# Fitting an antibody Fv to an anti-sigma factor antagonist

This site on the anti-sigma factor antagonist from Actinoplanes poses a mixed chemical problem. An alanine-rich helix offers small nonpolar surfaces, while acids, bases and amides lie on and around it. A binder has to cover the former while leaving the latter with water or suitable partners.

Target sequence: MTATFAVSKHDEGGGVIRLAVRGEIDHDVSDALAAIVANAAAQPGVSSLVVDLERVPFLAAAGIRALVEGRAAALQQHCGYQVVNARGVVHGVLATTGLLGLFDTRVRRSPAHR

Starting Fv: VH: QVQLQESGPGLVKPSETLSLTCTVSGFSVSKYSLHWVRQAPGKGLEWLGVIFPRGNTFYNTPFTSRLTISVDTSKNQFSLKLSSVTAADTAVYYCARAVGLTLDHWGQGTLVTVSS VL: EIVLTQSPDFQSVTPKEKVTITCRASQSIVKDLHWYQQKPDQSPKLLIKHASVLESGIPSRFSGSGSGTDFTLTINSLEAEDAATYYCQQGLQIPLTFGQGTKLEIK

Co-folded model of the target and the binder:
Amino acid sequence: MTATFAVSKHDEGGGVIRLAVRGEIDHDVSDALAAIVANAAAQPGVSSLVVDLERVPFLAAAGIRALVEGRAAALQQHCGYQVVNARGVVHGVLATTGLLGLFDTRVRRSPAHR
Amino acid sequence: QVQLQESGPGLVKPSETLSLTCTVSGFSVSKYSLHWVRQAPGKGLEWLGVIFPRGNTFYNTPFTSRLTISVDTSKNQFSLKLSSVTAADTAVYYCARAVGLTLDHWGQGTLVTVSS
Amino acid sequence: EIVLTQSPDFQSVTPKEKVTITCRASQSIVKDLHWYQQKPDQSPKLLIKHASVLESGIPSRFSGSGSGTDFTLTINSLEAEDAATYYCQQGLQIPLTFGQGTKLEIK
Repeated sequence: MTATFAVSKHDEGGGVIRLAVRGEIDHDVSDALAAIVANAAAQPGVSSLVVDLERVPFLAAAGIRALVEGRAAALQQHCGYQVVNARGVVHGVLATTGLLGLFDTRVRRSPAHR
Repeated sequence: QVQLQESGPGLVKPSETLSLTCTVSGFSVSKYSLHWVRQAPGKGLEWLGVIFPRGNTFYNTPFTSRLTISVDTSKNQFSLKLSSVTAADTAVYYCARAVGLTLDHWGQGTLVTVSS
Repeated sequence: EIVLTQSPDFQSVTPKEKVTITCRASQSIVKDLHWYQQKPDQSPKLLIKHASVLESGIPSRFSGSGSGTDFTLTINSLEAEDAATYYCQQGLQIPLTFGQGTKLEIK
């Protein structure tokens, strides 16, 4: 009943934040995901945001839009953006839509010289 | 200037539907996620739900069967309906705007009392 | 669901003192912890976002710190107008959740 969409946040150091997403990304949760990604990108000190789909068994078209919106929000914050660990049908959807490269956007900043 | 203002009946009978409207100015309801939060007398804040710019909603678990949030872009308003109310639904109801998941502007609140 | 527990529930304080309020999250939220002030008969007002970033217009005597599960709101020289209830809120997940509140009163 509660195959529950959830996101956990992990500070990987060096300005890298990983958002580990769990559960299906369907129409009902896609806007929540976009808001969570945008919020993480706005956190002070974040230079790279990694959206980890390892535990996501399904990604609807609305979920793809949310990931694209998340990328736009991250770039507006001068934050790199990667979507990683997509598997099975989810990887196939991202590959078929041509988004794998788009979801590997790097921005390099060195906080020590700022 | 960003402003939000709740309006609606202050008294609702048990088992009926509580209905509130939030009128906003200084921003468009179509551009921000819009939230409802309530506060029972003497108690803390309880998040009820959100409507996103594309019109999708997400409701807190205890309210999924009773709560409806909707938007009227032509009037720059959004609304809350809570069905089958009981005395436990007596509270001050706030509307709020969010940037990300931070509630940066709140209405002044409206007390709704559920009583026979 | 992420549960936030504030401490203390209530504190009687003297003007000019440094006041510390804590918020503990049931799981790591990194820096997605926001603080609100609610004066009597008023709506909540955003004070601090992302654990430590002061909202525009908030006096510099307010500050926030912490990461992960343990967060602190500090009022560095309390003024009488700071008598209010303070709430923390996690902004990592939906549903959003609030701490139970900490009420500050002037002695």

Every structure and every effect on binding here is a computational prediction, not a measurement. Residues are numbered sequentially along each chain.

## 1. Heavy-chain R54Y and G100L, light-chain Q93V

Together, these substitutions are expected to lower affinity sharply. In the starting design, heavy-chain Arg54 forms salt bridges with target Asp31 and Glu69, heavy-chain Gly100 grazes target Asn39, and light-chain Gln93 hydrogen-bonds to the backbone of target Val7. The mutant cannot be placed reliably, and no single substitution can be blamed.

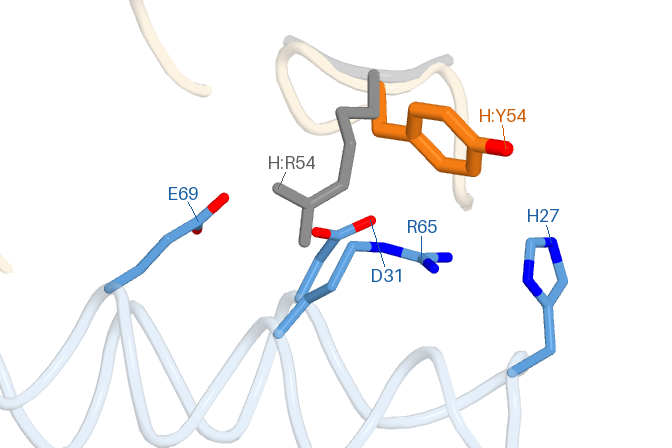
Heavy-chain R54Y overlaid on the earlier pose, with the old side chain gray, the new one orange, and target His27, Asp31, Arg65 and Glu69 blue. These views use one predicted model apiece and draw its polar contacts as dashes; some don't hold up in repeat predictions, and the text doesn't count them.

## 2. Heavy-chain F52R

The predicted interaction between the target and the F52R mutant suffers badly. Heavy-chain Phe52, in CDR-H2, rests against target Asp31 and Ala32. Arginine could in principle pair with the aspartate, yet no dependable pose emerges, suggesting that charge does not replace the ring's packing in this arrangement.

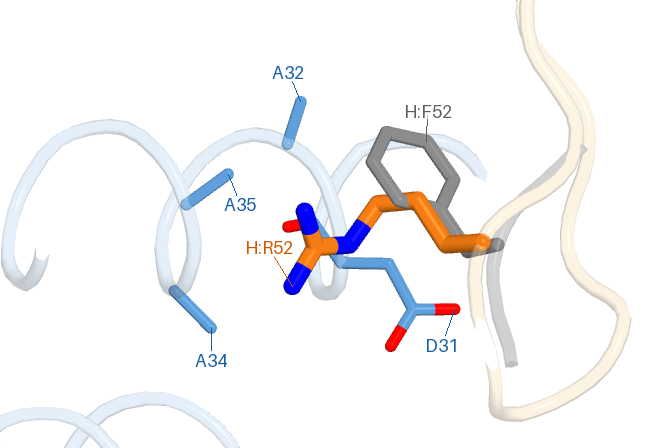
Heavy-chain F52R overlaid on the earlier pose, near target Asp31, Ala32 and Ala35.

## 3. Heavy-chain N56Y

Given N56Y, the model expects greatly diminished binding. Heavy-chain Asn56, also in CDR-H2, packs against and hydrogen-bonds to target His27 and Asp31. The mutant's placement is uncertain, but a bulky phenol probably cannot reproduce the short amide's bonding geometry.

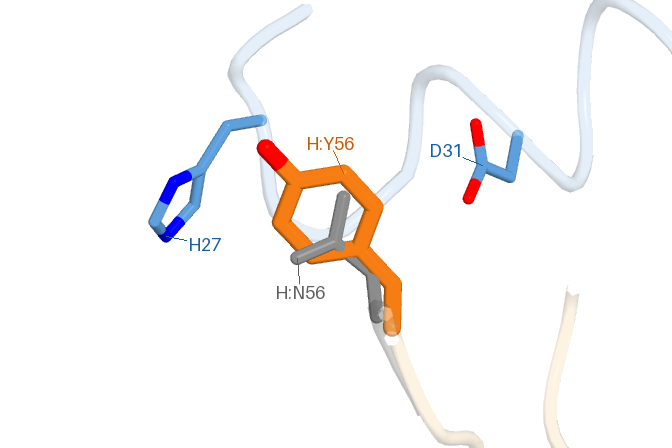
Heavy-chain N56Y with target His27 and Asp31.

## 4. Heavy-chain F52K and G100V, light-chain D32Y

Introduced together, these substitutions are a major setback for predicted binding. Light-chain Asp32, in CDR-L1, forms a salt bridge with target Lys9 and a hydrogen bond with target Asn39. Tyrosine removes that charge, while the heavy chain loses its Phe52 ring and gains bulk at position 100. No credible complex results, and the effects cannot be separated.

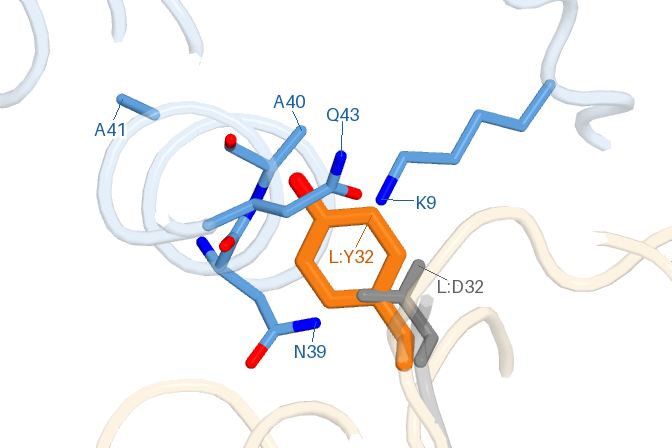
Light-chain D32Y overlaid on the earlier pose, near target Lys9, Asn39 and Gln43.

## 5. Heavy-chain L101M

L101M in CDR-H3 is expected to raise affinity. Leucine only brushes target Ala35, Ile36 and Asn39, whereas methionine settles against Ala35 and Ile36. Its flexible, unbranched side chain plausibly follows this nonpolar patch of helix more closely. The mutant becomes the best design so far.

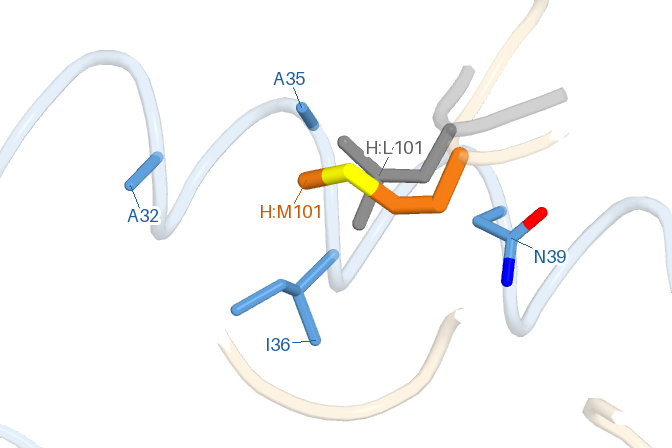
Heavy-chain L101M with target Ala32, Ala35, Ile36 and Asn39.

## 6. Light-chain K31S, H50N and L92Q

The modelled interaction with this mutant suffers heavily. At light-chain position 31, serine gives up most of lysine's contact with target Gln43. Light-chain Asn50 keeps histidine's packing against target Pro44 and adds a hydrogen bond to Gln43, while light-chain Gln92 lies against target Lys9 as leucine does. These modest changes do not explain so large a loss.

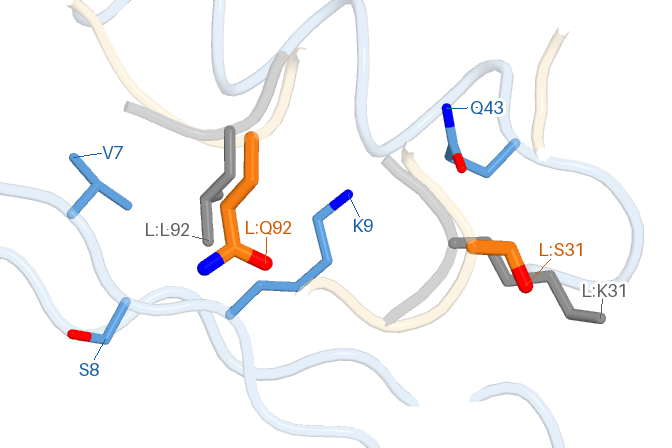
Light-chain L92Q and K31S with target Val7, Ser8, Lys9 and Gln43.

## 7. Light-chain L92W

Given L92W, the model expects much weaker binding. Light-chain Leu92, in CDR-L3, sits against target Lys9 on a strand. Tryptophan yields no trustworthy pose, perhaps because its indole is too large for the space.

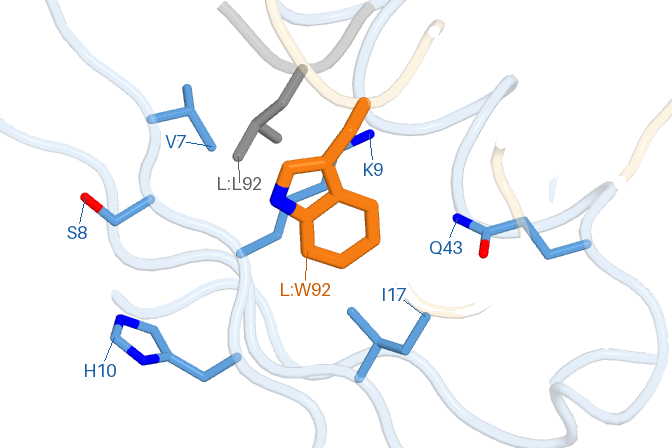
Light-chain L92W with target Val7, Lys9, Ile17 and Gln43.

## 8. Heavy-chain F52K, light-chain D32S and V53Y

This combination is roughly neutral for predicted binding, but the Fv docks differently. Heavy-chain Lys52 forms salt bridges with target Asp26 and Asp28, replacing the ring's contact with target Asp31 and Ala32. Light-chain Ser32 leaves target Lys9 and Asn39 and only skims target Ala32. Light-chain Tyr53 loses valine's contact with target Pro44 and finds no steady partner. The new charge pairs may offset the losses, but the mutant is not carried forward.

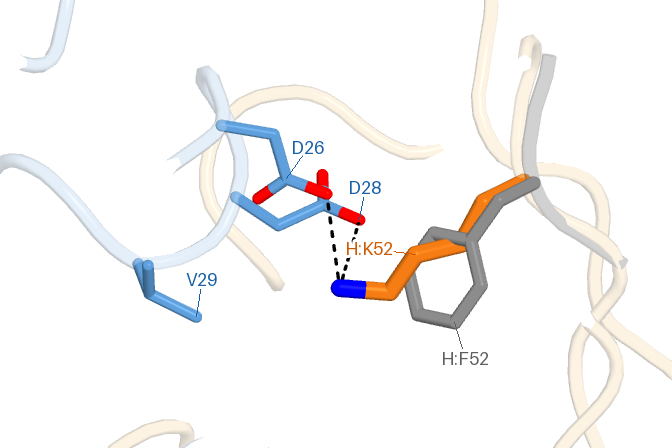
Heavy-chain F52K with target Asp26, Asp28 and Val29, the old binder overlaid on the new pose.

## 9. Heavy-chain F58N

F58N in CDR-H2 is expected to raise affinity. Phenylalanine has no persistent target contact, whereas asparagine hydrogen-bonds to the backbone of target Asp28. A small amide seems to suit this loop, where main-chain groups are available for pairing. F58N joins L101M in the best design so far.

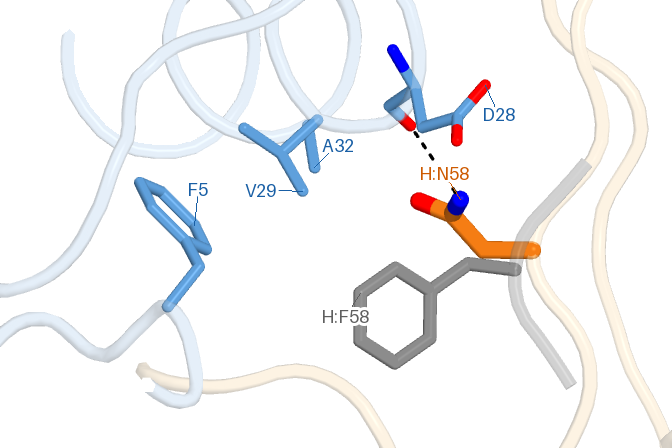
Heavy-chain F58N with target Phe5, Asp28, Val29 and Ala32.

## 10. Heavy-chain F52M, light-chain V30E and H50V

The computed interaction with this mutant suffers severely. Along with the heavy-chain Phe52 ring, it loses light-chain Val30, which touches target Lys9, and light-chain His50, which now covers target Gln43 and Pro44. Glutamate near a lysine looks attractive, but there is no reliable pose in which to assess that pairing.

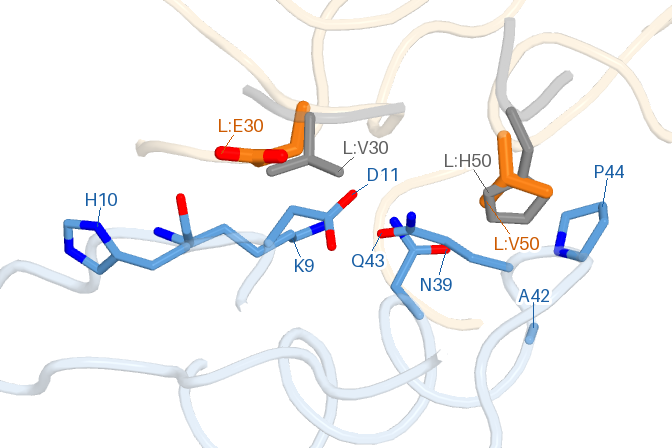
Light-chain V30E and H50V with target Lys9, Asp11, Gln43 and Pro44.

## 11. Heavy-chain F52L

Given F52L, the model expects sharply diminished binding and settles on no convincing complex. Leucine keeps the position nonpolar, so hydrophobicity alone appears insufficient. In this docking arrangement, target Asp31 and Ala32 probably favor the broad, flat face of phenylalanine.

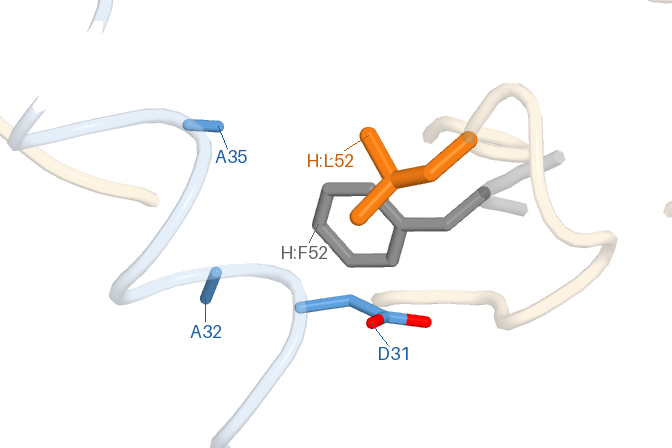
Heavy-chain F52L with target Asp31, Ala32 and Ala35.

## 12. Heavy-chain L34V and G100A, light-chain S52T

Introduced together, these substitutions are an improvement for predicted binding. Heavy-chain Ala100, in CDR-H3, packs against target Asn39, which glycine scarcely reaches. Heavy-chain position 34 and light-chain position 52 have no steady target contact before or after. The added methyl may fill a small gap, but indirect effects from the other substitutions remain possible. All three are carried forward.

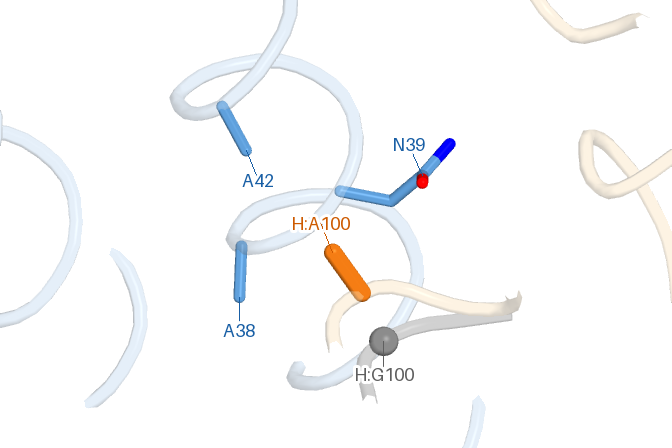
Heavy-chain G100A with target Ala38, Asn39 and Ala42.

## 13. Heavy-chain R54S

R54S in CDR-H2 is expected to leave affinity about intact. In the best design so far, heavy-chain Arg54 pairs with target Glu69 but also presses against the like-charged target Arg65. Serine instead hydrogen-bonds to target Asp31. That bond and the relief of repulsion may balance the lost salt bridge. Arginine stays.

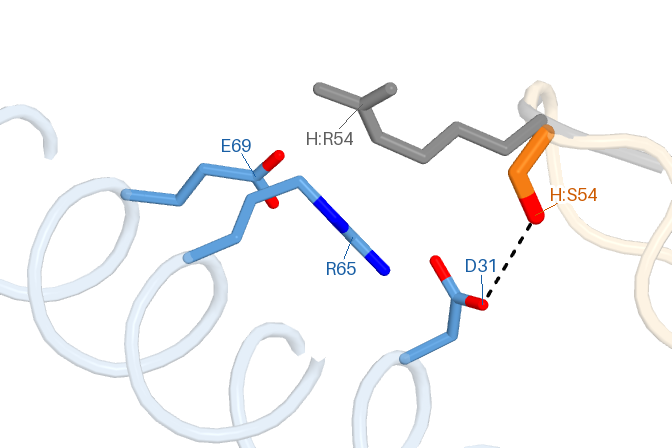
Heavy-chain R54S with target Asp31, Arg65 and Glu69.

## 14. Light-chain G91E

The predicted interaction with the G91E mutant suffers. Light-chain Gly91, in CDR-L3, hydrogen-bonds through its backbone to target Asn39. Glutamate also bonds to Asn39 and packs against it, but heavy-chain Met101 loses the contact it now has there. Crowding, or partial burial of a charge, may outweigh the added packing.

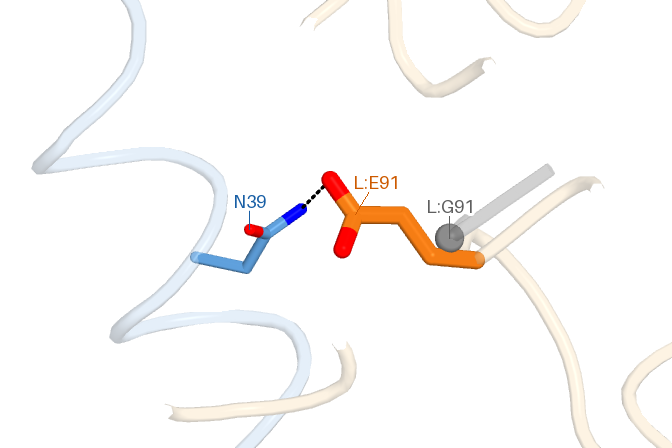
Light-chain G91E with target Asn39.

## 15. Heavy-chain N58F and M101L, light-chain V30G

Given these substitutions, the model expects far poorer binding and offers no secure pose. The reversions remove heavy-chain Asn58, bonded to the target Asp28 backbone, and heavy-chain Met101, packed against target Ala35 and Asn39. V30G deletes a side chain touching target Lys9. Undoing earlier gains probably contributes, though each share is unknown.

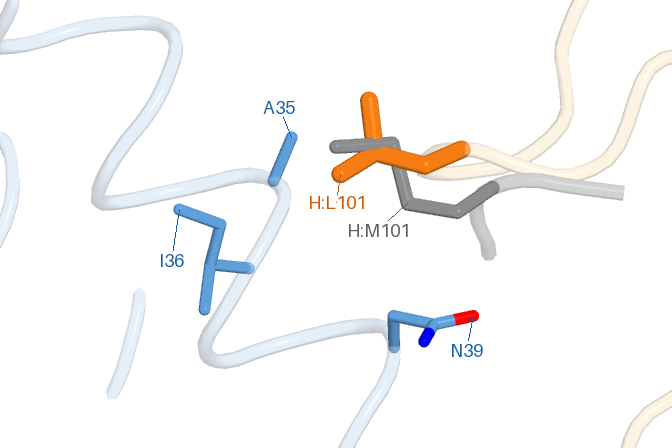
Heavy-chain M101L with target Ala35, Ile36 and Asn39.

## 16. Heavy-chain R54E, light-chain V30W and D32T

This set is a large setback for predicted binding. It reverses the charge facing target Glu69, puts a bulky ring at a position beside target Lys9, and removes that lysine's acidic partner. Any of these could matter, and the mutant's placement is too uncertain to say which.

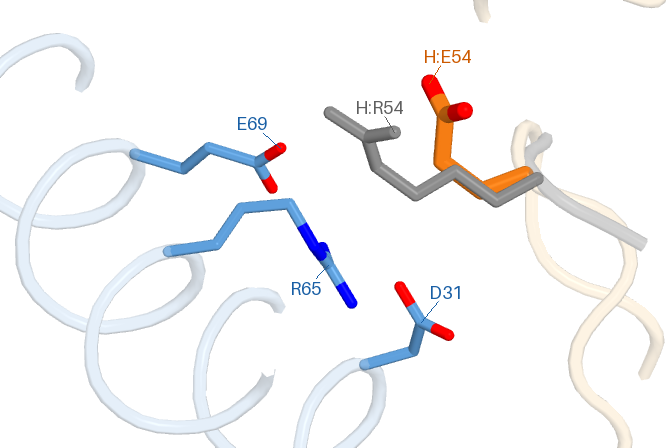
Heavy-chain R54E overlaid on the earlier pose, near target Asp31, Arg65 and Glu69.

## 17. Heavy-chain N58F, V99D and A100Q

The modelled interaction with this mutant is essentially unaffected. Heavy-chain Phe58 loses the backbone hydrogen bond and only grazes target Asp28 and Val29, while heavy-chain position 99 remains without a steady partner. Heavy-chain Gln100 reaches target Ala38 as well as Asn39.

Elsewhere, heavy-chain Arg54 gains packing against target Asp31, and light-chain Val30 against target Asp11. Light-chain His50 loses target Ala42 and Gln43, and light-chain Val53 loses target Pro44. Gains and losses apparently cancel, and the best design so far stands.

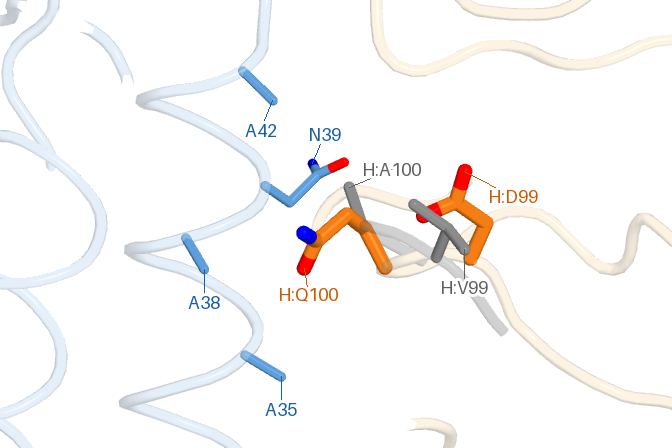
Heavy-chain A100Q and V99D with target Ala35, Ala38, Asn39 and Ala42.

## 18. Light-chain D32N

D32N is expected to lower affinity steeply, leaving no well-defined complex. Asparagine is close to aspartate in size and could still hydrogen-bond to target Asn39, but it cannot form the salt bridge with target Lys9. The charge therefore seems important to this pose, since the only mutant that tolerates its loss docks differently.

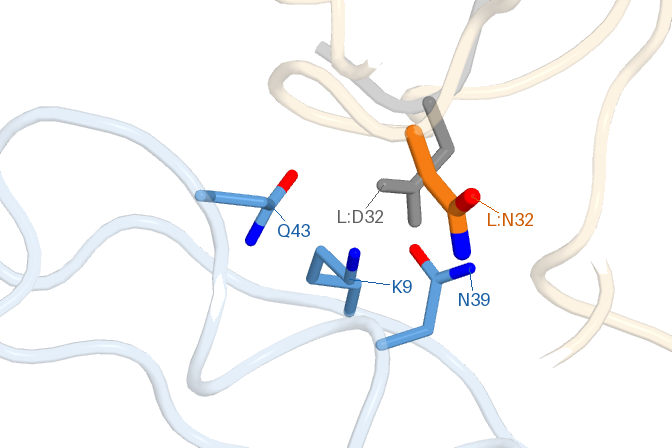
Light-chain D32N with target Lys9, Asn39 and Gln43.

## What the predictions favor

The best design overall is mutant 12, carrying heavy-chain L34V, F58N, G100A and L101M with light-chain S52T. It is predicted to bind far better than the starting Fv, and its interface is modelled with confidence.

Final Fv: VH: QVQLQESGPGLVKPSETLSLTCTVSGFSVSKYSVHWVRQAPGKGLEWLGVIFPRGNTNYNTPFTSRLTISVDTSKNQFSLKLSSVTAADTAVYYCARAVAMTLDHWGQGTLVTVSS VL: EIVLTQSPDFQSVTPKEKVTITCRASQSIVKDLHWYQQKPDQSPKLLIKHATVLESGIPSRFSGSGSGTDFTLTINSLEAEDAATYYCQQGLQIPLTFGQGTKLEIK

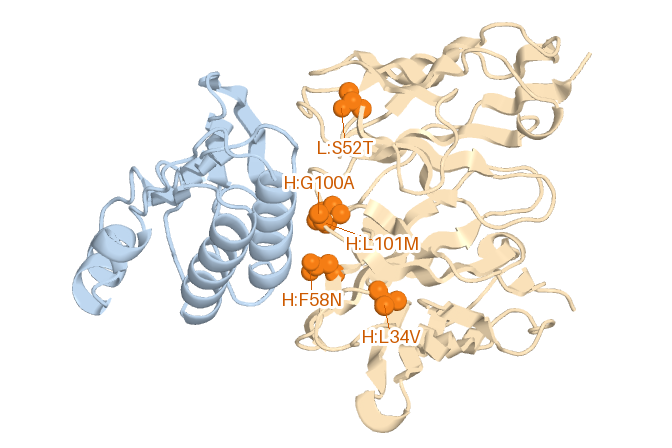
The final complex, with the target pale blue, the binder pale orange, and side chains that differ from the start as orange spheres.

Along the target helix, the predictions favor closely fitted nonpolar groups: the heavy-chain Phe52 ring over target Asp31 and Ala32, and flexible heavy-chain Met101 over target Ala35 and Asn39. Heavy-chain Ala100 adds packing nearby, although its benefit is not isolated and glutamine is tolerated there in one combination.

Around that patch, they favor specific polar partners. Short amides at heavy-chain positions 56 and 58 bond to the backbone of the target's His27–Asp28 loop, and an acid at light-chain position 32 engages target Lys9 and Asn39. Aliphatic light-chain Val30 and Leu92 also lie against that lysine. Heavy-chain position 54 is more permissive, accepting arginine or serine.

To preserve this pose, the predictions argue against removing the ring at heavy-chain 52 or the charge at light-chain 32. They also disfavor large aromatics at heavy-chain 56 and light-chain 92, and glutamate in place of light-chain Gly91.